Design review of a minibinder against a Sphingomonas peroxiredoxin

A tryptophan in a loop between two helices was the most distinctive residue of this site on the thioredoxin-dependent peroxiredoxin from Sphingomonas. All structures and binding effects described here came from computation, and none was measured.

Target sequence: MTESVRAALGALQDERDHSWTPTQLDLNASQRRELIIGFDRSRAIKIGDPMPSFALEAVDGTTIRLNDLISTGPAVLIFFRFAGCPACNVALPVYQRALWPTLRDLGVPLVAISPQISSKLLEIRQRHTLDFTIATDRDNHLARQFGITFEANSATQQAATIPLGEVTGTGTWELPFPTVLVIDQTGVVAWMEVTPDWMKRTEANAIIDAVRSITMKV

Starting minibinder, 94 residues: MEEKIYKIIDYLKENYLPNFTFESYYLNPKYGILGIKFELDGEYTLPLTFMLDKDFDFSIDDYLSDYDGNPAFSVTDKKGNVRNLADIAPKRRR

The two are predicted to dock like this:
């Protein structure tokens, strides 16, 4: 049975239901509801879209280029929020256990992408012993181009003790929606899912199924 | 396991939360999700969430950076008002 990201995030929500006050729960839930309602799918990247060329900085100092990723087959991109995000700290280890071994065995690169600066992104890689690539999308350049970014609402920003831009090193409140792209060898988006509610993320088995549907004839 | 959690609680109280009282914790060991609830003066509630590794080891930098779109170190009083920790607690570190 494939481990579920949504079950793991459900366990995180259970902790919050135990630990958080009604006001804190409402602030978080209201933000997530606003993002669901406000997400403009018509302006976001879609299945069938060609990928732009890009170069991303990996936490190990290497440069990640689209053409290298798809040189021998499909590649998987996962956009996540930042290294200090509890939902990200729940989801990425599930991908390490339930997604990465299969992609590795198929020769399919996996790159997890956040606007947070590399030195801080190294922390989540080390904390969870993640073996797949983690890279910085400087200034949310790629995520903005894909139409998959948001900023925290004013209520969240006003409640903050430390502005998110200091936590991420970006100087902004802008983060990507969690998003998975499966890119075929021709550089086209073959499969994708955007989850504007960051407590809902793409299941590992859905990603595996999408990759296998592309590579089964090889 | 429980002894490691109380070491975390004591460390937080000593280094970051000198006037706070530990109230309760919540642990999901499958996913390493640790919630720790503190109170200040019986009036303000501070819930913290930590992501522990498989051996329940942790780094303090992981504690300070672990929040999910909620502002770090916001407290809620019993009337439901959200307050910044910096406004109501003595400064110890940052």
């Amino acid at each position: 049975m494939t481990e579920s990201v949504r079950a793991a995030l459900g366990a995180l929500q259970d902790e919050r239901d135990h630990s958080w006050t009604p006001t804190q729960l409402d602030l978080n839930a209201s933000q997530r509801r606003e993002l669901i309602i406000g997400f403009d799918r018509s302006r976001a990247i879609k299945i069938g879209d060609p990928m732009p060329s890009f170069a991303l900085e990996a936490v190990d100092g290497t440069t990640i280029r689209l053409n290298d990723l798809i040189s021998t087959g499909p590649a998987v991109l996962i956009f996540f929020r930042f290294a200090g995000c509890p939902a990200c700290n729940v989801a990425l280890p599930v991908y390490q256990r339930a997604l990465w071994p299969t992609l590795r065995d198929l020769g399919v690169p996996l790159v997890a992408i956040s606007p947070q600066i590399s030195s801080k992104l190294l922390e989540i890689r080390q904390r969870h012993t993640l073996d797949f690539t983690i890279a910085t999308d400087r200034d949310n350049h790629l995520a903005r181009q894909f139409g998959i970014t948001f900023e925290a609402n004013s209520a969240t920003q006003q409640a903050a003790t430390i502005p998110l831009g200091e936590v991420t090193g970006t100087g902004t409140w802008e983060l990507p929606f969690p998003t998975v792209l499966v890119i075929d060898q021709t550089g086209v988006v073959a499969w994708m899912e955007v989850t504007p509610d960051w407590m809902k993320r793409t299941e590992a088995n859905a990603i595996i199924d999408a990759v296998r549907s592309i590579t089964m004839k090889v | 396991m429980e002894e490691k959690i109380y070491k975390i609680i004591d460390y937080l109280k000593e280094n970051y939360l000198p006037n706070f009282t530990f109230e309760s914790y919540y642990l999901n060991p499958k996913y390493g999700i640790l919630g720790i609830k503190f109170e200040l003066d019986g009036e303000y509630t501070l819930p913290l969430t930590f992501m522990l590794d498989k051996d329940f080891d942790f780094s303090i930098d992981d504690y300070l950076s672990d929040y999910d779109g909620n502002p770090a170190f916001s407290v809620t009083d019993k009337k439901g008002n959200v307050r910044n920790l910096a406004d109501i607690a003595p400064k110890r570190r940052r």

The starting binder laid its strands across the target from A11 through W20 to Q24, while its loops reached target R127 and A159 to I162. Each step made replacements in the parent sequence, meaning the best design up to that point.

Step 1 made Y67I and D68N in a binder loop. Y67 had hydrogen-bonded to the target's I162 backbone and touched V167, while D68 had engaged target R16, N28 and W198. The predicted grip stayed about the same, and the parent was kept. Both new residues only grazed the target, suggesting that the old contacts, including a salt bridge to R16, were dispensable.

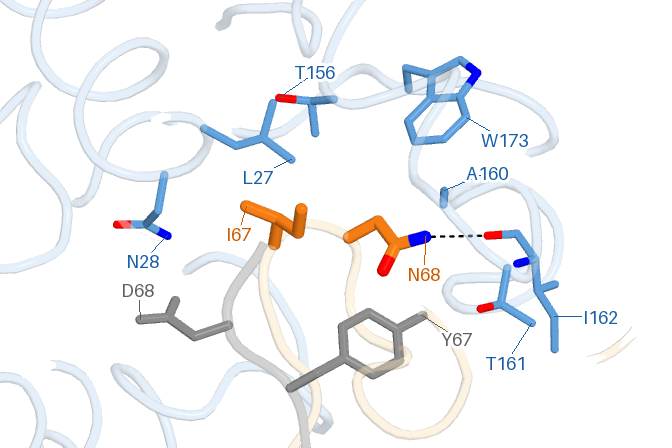
Y67I and D68N near target N28, T156 and I162, with the old binder laid onto the new pose, old side chains gray, new ones orange and target residues blue. In every panel, a dashed line is a polar contact in that particular model; the discussion ignores those that don't recur across predictions.

Step 2 combined Y25P, Y31S and I33A. Strand residue Y25 had brushed target H18, loop residue Y31 had rested on target A8 and A11, and strand residue I33 on A11, L12 and E15. The modelled hold loosened greatly, and no reliable pose emerged. Lost nonpolar cover of the target helix or a proline disrupting the strand could have been responsible.

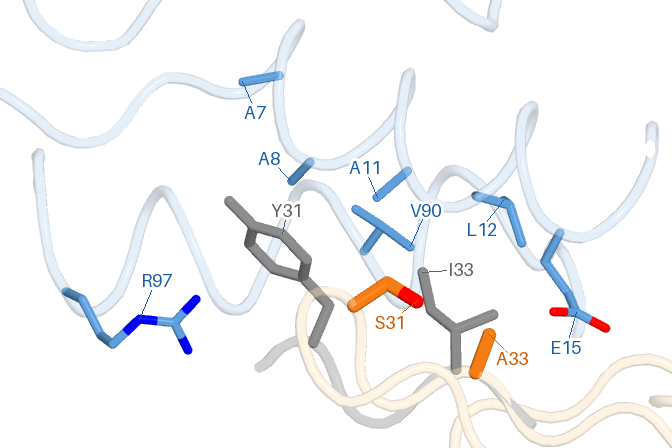
I33A and Y31S beside target A8, A11, L12 and E15.

Step 3 introduced Y31L, S65N and Y67D. Y31 had covered target A8 and A11, helix residue S65 had skimmed target F82, G84 and C85, and Y67 had met target I162 and V167. In this variant the predicted interaction was much weakened. The binder could not be placed with confidence, so contacts offered no explanation.

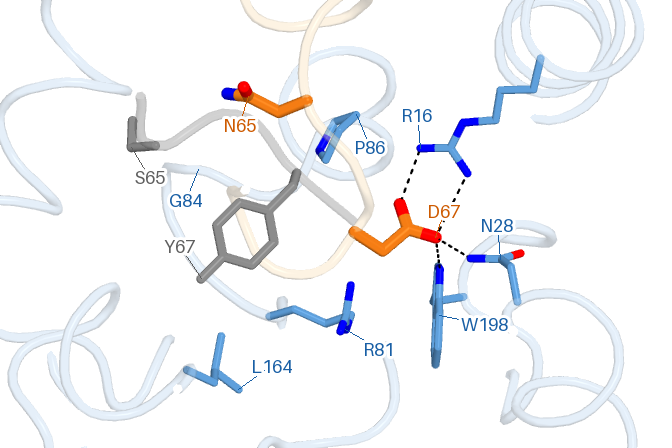
Y67D and S65N with target R16, R81, G84 and P86.

Step 4 paired Y26R with L85I. On the first strand, Y26 had lain against target D14, E15 and H18, while loop residue L85 had grazed target T161. The pair was predicted to reduce affinity. In a shifted pose, R26 formed a salt bridge with target E15 and a hydrogen bond to H18, but binder T49 lost its hydrogen bond and packing with E15. The new charge pair may not have repaid that loss.

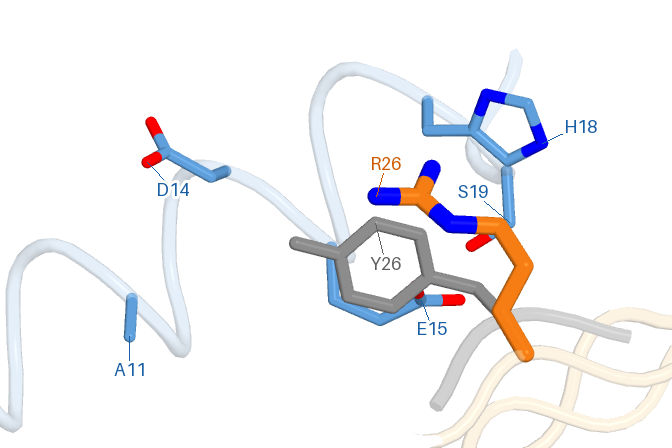
Y26R beside target D14, E15 and H18.

Step 5 made the loop replacements Y31F, L52E and P71Q. Y31 had sat on target A8 and A11, P71 on target A159 and A160, and L52 had lacked a steady partner. With these installed, the design was a far inferior binder in the prediction, without a dependable pose. Keeping an aromatic ring at position 31 was not enough in this combination.

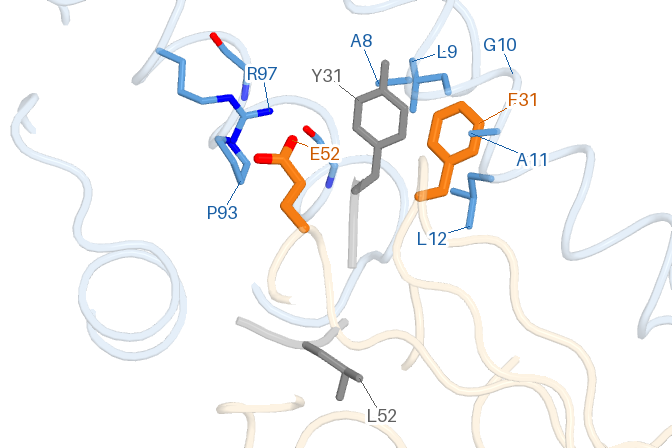
Y31F and L52E laid onto the earlier design's pose, near target A8, A11, V90 and R97.

Step 6 combined Y26R, F50M and D66F. Y26 had touched target D14, E15 and H18, strand residue F50 had made no lasting contact, and loop residue D66 had formed a salt bridge with target R127. The variant was computed to bind more weakly than the parent sequence. F66 lay against target G84 and N89 instead, and R26 again paired with target E15 as binder T49 let go, hinting at competition for that glutamate.

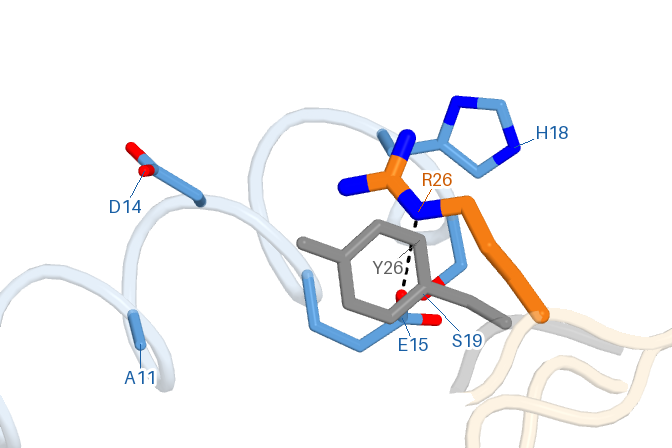
Y26R with target E15, H18 and S19.

Step 7 altered the binder by Y26N and F73Y, replacing the ring over target D14, E15 and H18 and a loop residue whose backbone had bonded to target T161. The predicted grip loosened. N26 hydrogen-bonded to target E15 without the tyrosine's packing, Y73 merely leaned on target T161, and binder T49 no longer packed against E15. As with arginine, a polar bond seemed a poor substitute for a broad ring at position 26.

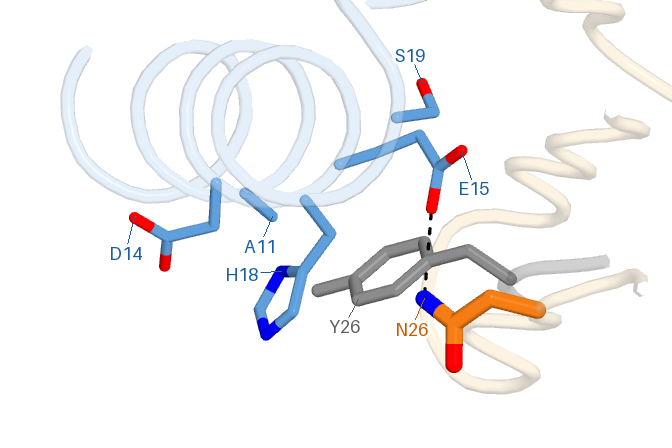
Y26N near target D14, E15 and H18.

Step 8 made Y31S and Y67E, removing the tyrosines that had met target A8 and A11, and I162 and V167, respectively. With both replacements present, the expected hold was far looser, and no trustworthy pose was found. Since Y67 had been dispensable in step 1, suspicion fell on losing Y31, although an acid at position 67 could also have hurt.

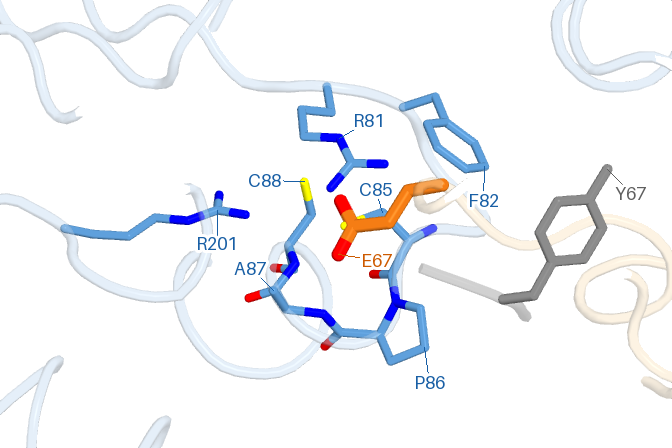
Y67E laid onto the earlier design's pose, near target R81, C85 and P86.

Step 9 introduced M51I and N70L. On the third strand, M51 had contacted target N89 and V90, while loop residue N70 had rested on target W20. The modelled interaction was strengthened, and this variant became the parent sequence. The pose shifted: I51 kept both contacts and added target H128, binder Y63 reached target R127, and L70 had no steady partner. The stiffer, branched isoleucine may have fitted this patch better, though its effect was not isolated.

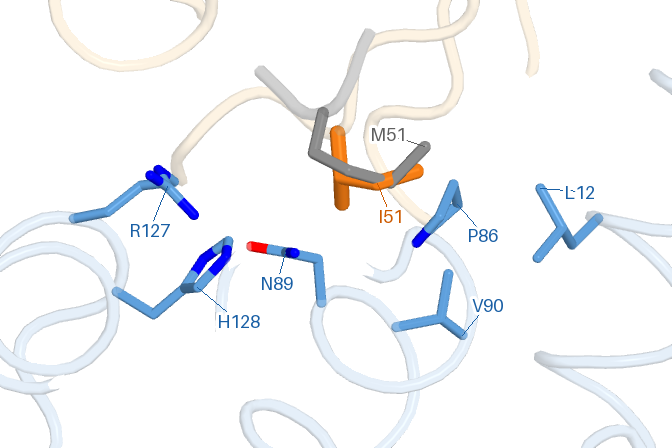
M51I among target N89, V90, R127 and H128.

Step 10 made Y67H and L85V, at loop positions that by then only brushed target G84 and T161, respectively. The change was predicted to be roughly neutral for affinity and was not carried forward. Binder F58 gained contact with target R127, but both new side chains stayed peripheral, which probably explained the tolerance.

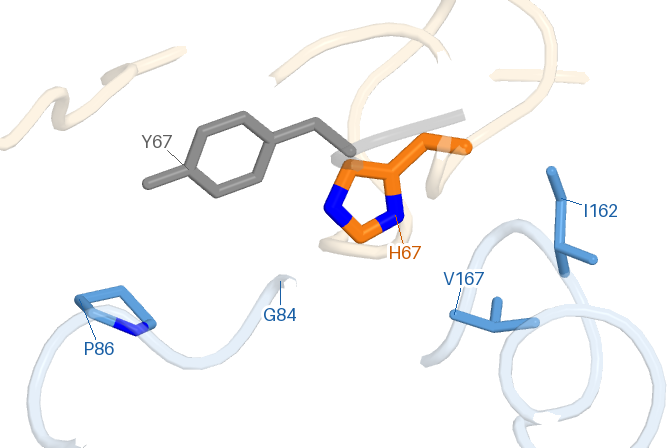
Y67H near target G84, I162 and V167.

Step 11 combined the loop replacements D53N, F58I and P71N. D53 had grazed target R127, and the other two had no steady contact in the parent. With these installed, the design was computed to be a superior binder and became the parent sequence. N71 packed against target T161 and bonded to it through its backbone, binder Y67 settled on target G84, and N53 and I58 remained marginal. Removing proline frees a backbone amide and relaxes a loop, a plausible but unisolated source of the gain.

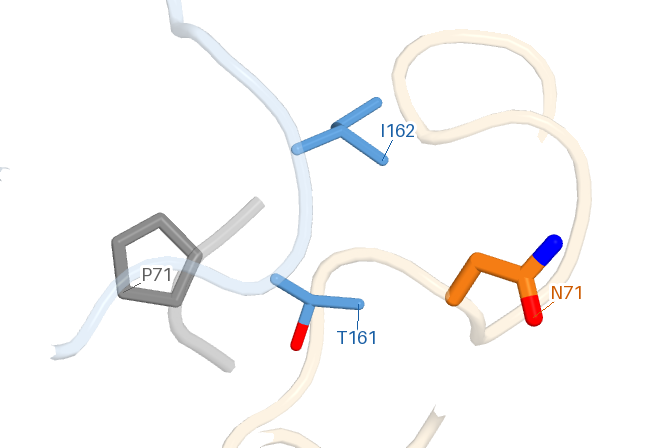
P71N beside target T161 and I162, with the old binder laid onto the new pose.

Step 12 introduced G35A, D66E and A72L. Strand residue G35 had lain at the edge of target E15, D66 had hydrogen-bonded to target Q116 and the G84 backbone, and loop residue A72 had touched target I162. The variant was a far weaker predicted binder. E66 gained a salt bridge with target R127 but lost Q116, and L72 left I162. A35 pressed on target E15 while binder Y26, K37 and T49 lost packing nearby, suggesting that the added methyl crowded the helix.

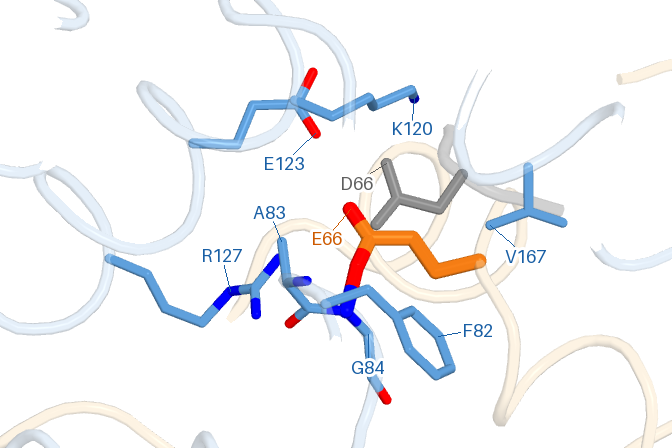
D66E with target A83, G84, E123 and R127.

Step 13 altered the binder's second helix by D62P and Y63S. D62 had sat near the like charge of target E123, and Y63 had lain against target R127. The computed grip loosened. The pose moved, neither new residue held a contact, and binder I51 lost target H128. Losing the ring or putting proline in a helix probably outweighed any relief from repulsion.

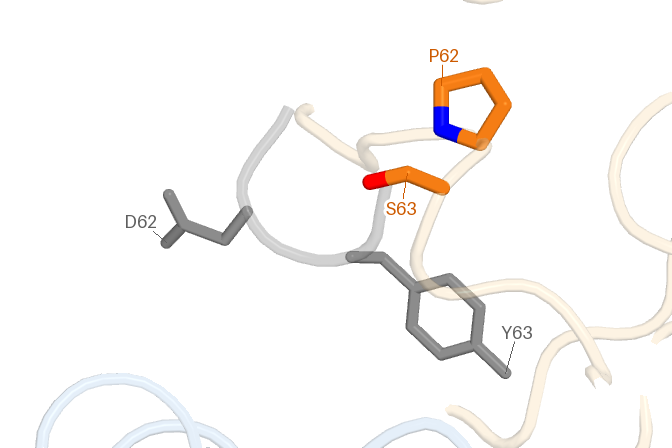
Y63S and D62P, with the old binder laid onto the new pose.

Step 14 made Y31R, L48Q and N84Q. Y31 had covered target A8 and A11, while on the strands L48 had skimmed target E15 and N84 had rested on target T161. The predicted hold slackened sharply, leaving no credible pose. Arginine may have suited the two alanines poorly, though a polar residue at position 48 could also have unsettled the fold.

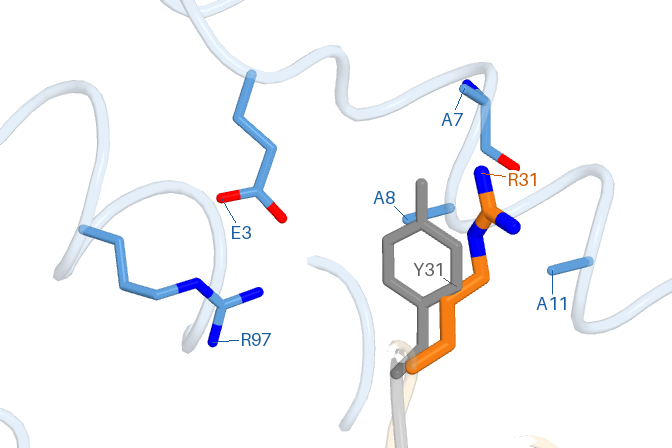
Y31R laid onto the earlier design's pose, near target E3, A8, A11 and R97.

Step 15 combined S74A, N84F and L85F. Strand residue S74 had hydrogen-bonded to the target's A159 backbone, N84 had touched target T161, and L85 had grazed it. The modelled interaction was weakened. In a shifted pose F85 reached target I162, but A74 and F84 lacked steady contacts and binder N71 lost its bond to T161. Nonpolar bulk apparently could not replace hydrogen bonds along this loop.

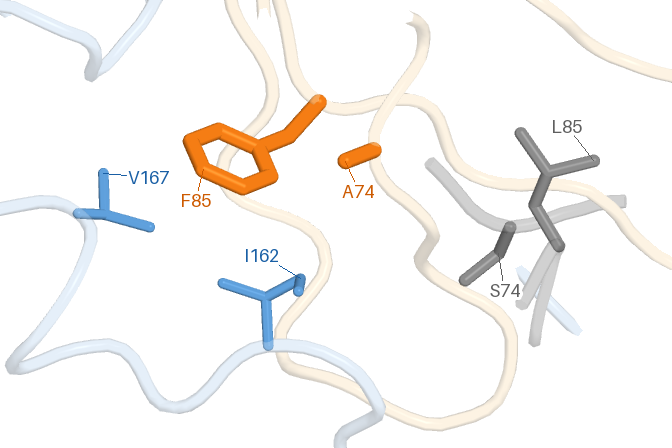
S74A and L85F with target I162 and V167, the old binder laid onto the new pose.

Step 16 introduced N53D, N71E and A72V. N53 had brushed target R127 and H128, N71 had bonded to target T161, and A72 had touched target I162. The change was predicted to lower affinity. E71 formed a salt bridge with target R16 and lay against W20, while V72 made no steady contact. The new charge may have drawn the binder loop away from target T161 and I162.

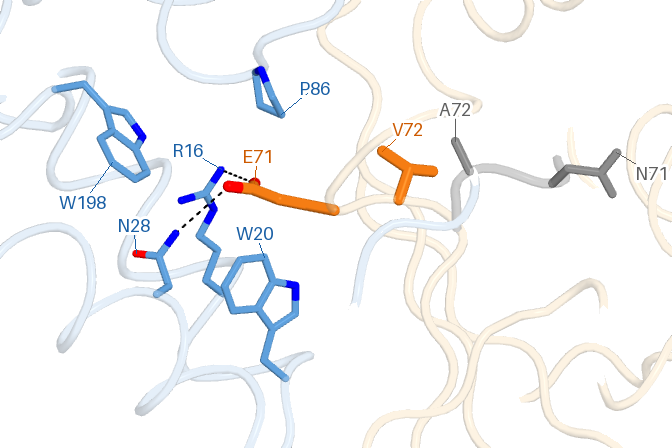
N71E and A72V near target R16 and W20, with the old binder laid onto the new pose.

The best design came from step 11 and carried M51I, D53N, F58I, N70L and P71N. It was predicted to bind far better than the start, with a confidently modelled interface.

Final sequence: MEEKIYKIIDYLKENYLPNFTFESYYLNPKYGILGIKFELDGEYTLPLTFILNKDFDISIDDYLSDYDGLNAFSVTDKKGNVRNLADIAPKRRR

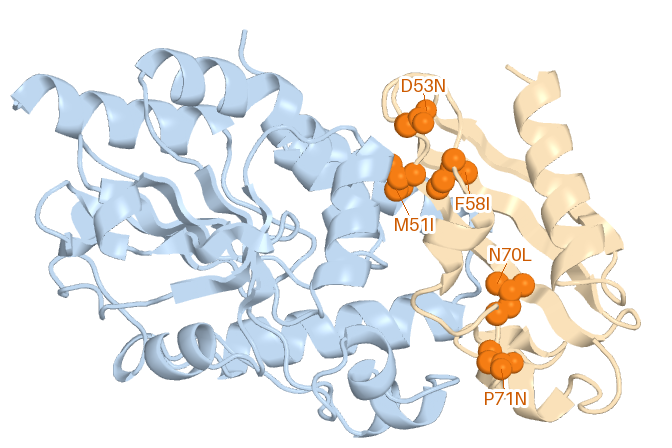
The whole final complex, with the target pale blue, the binder pale orange and side chains that differ from the start as orange spheres.

Along the target helix from A8 to H18, the predictions favored binder tyrosines at 26 and 31, a nonpolar I33, a small G35, and T49 hydrogen-bonded to target E15. Every variant lacking Y31 lost its pose, although no replacement was ever tested alone. Elsewhere they favored a branched nonpolar residue at binder position 51 against target N89, V90 and H128, an aromatic at 63 against target R127, and a short aspartate at 66 bonding to target G84 and Q116. The target loop from A159 to I162 was best served by backbone hydrogen bonds from binder N71 and F73, a small A72 and the S74 hydroxyl.

Binder positions 67, 68 and 85 tolerated some change. The predictions disfavored combinations that put proline into a strand or helix, added bulk at 35, 72 or 84, or traded existing packing and hydrogen bonds for a new salt bridge.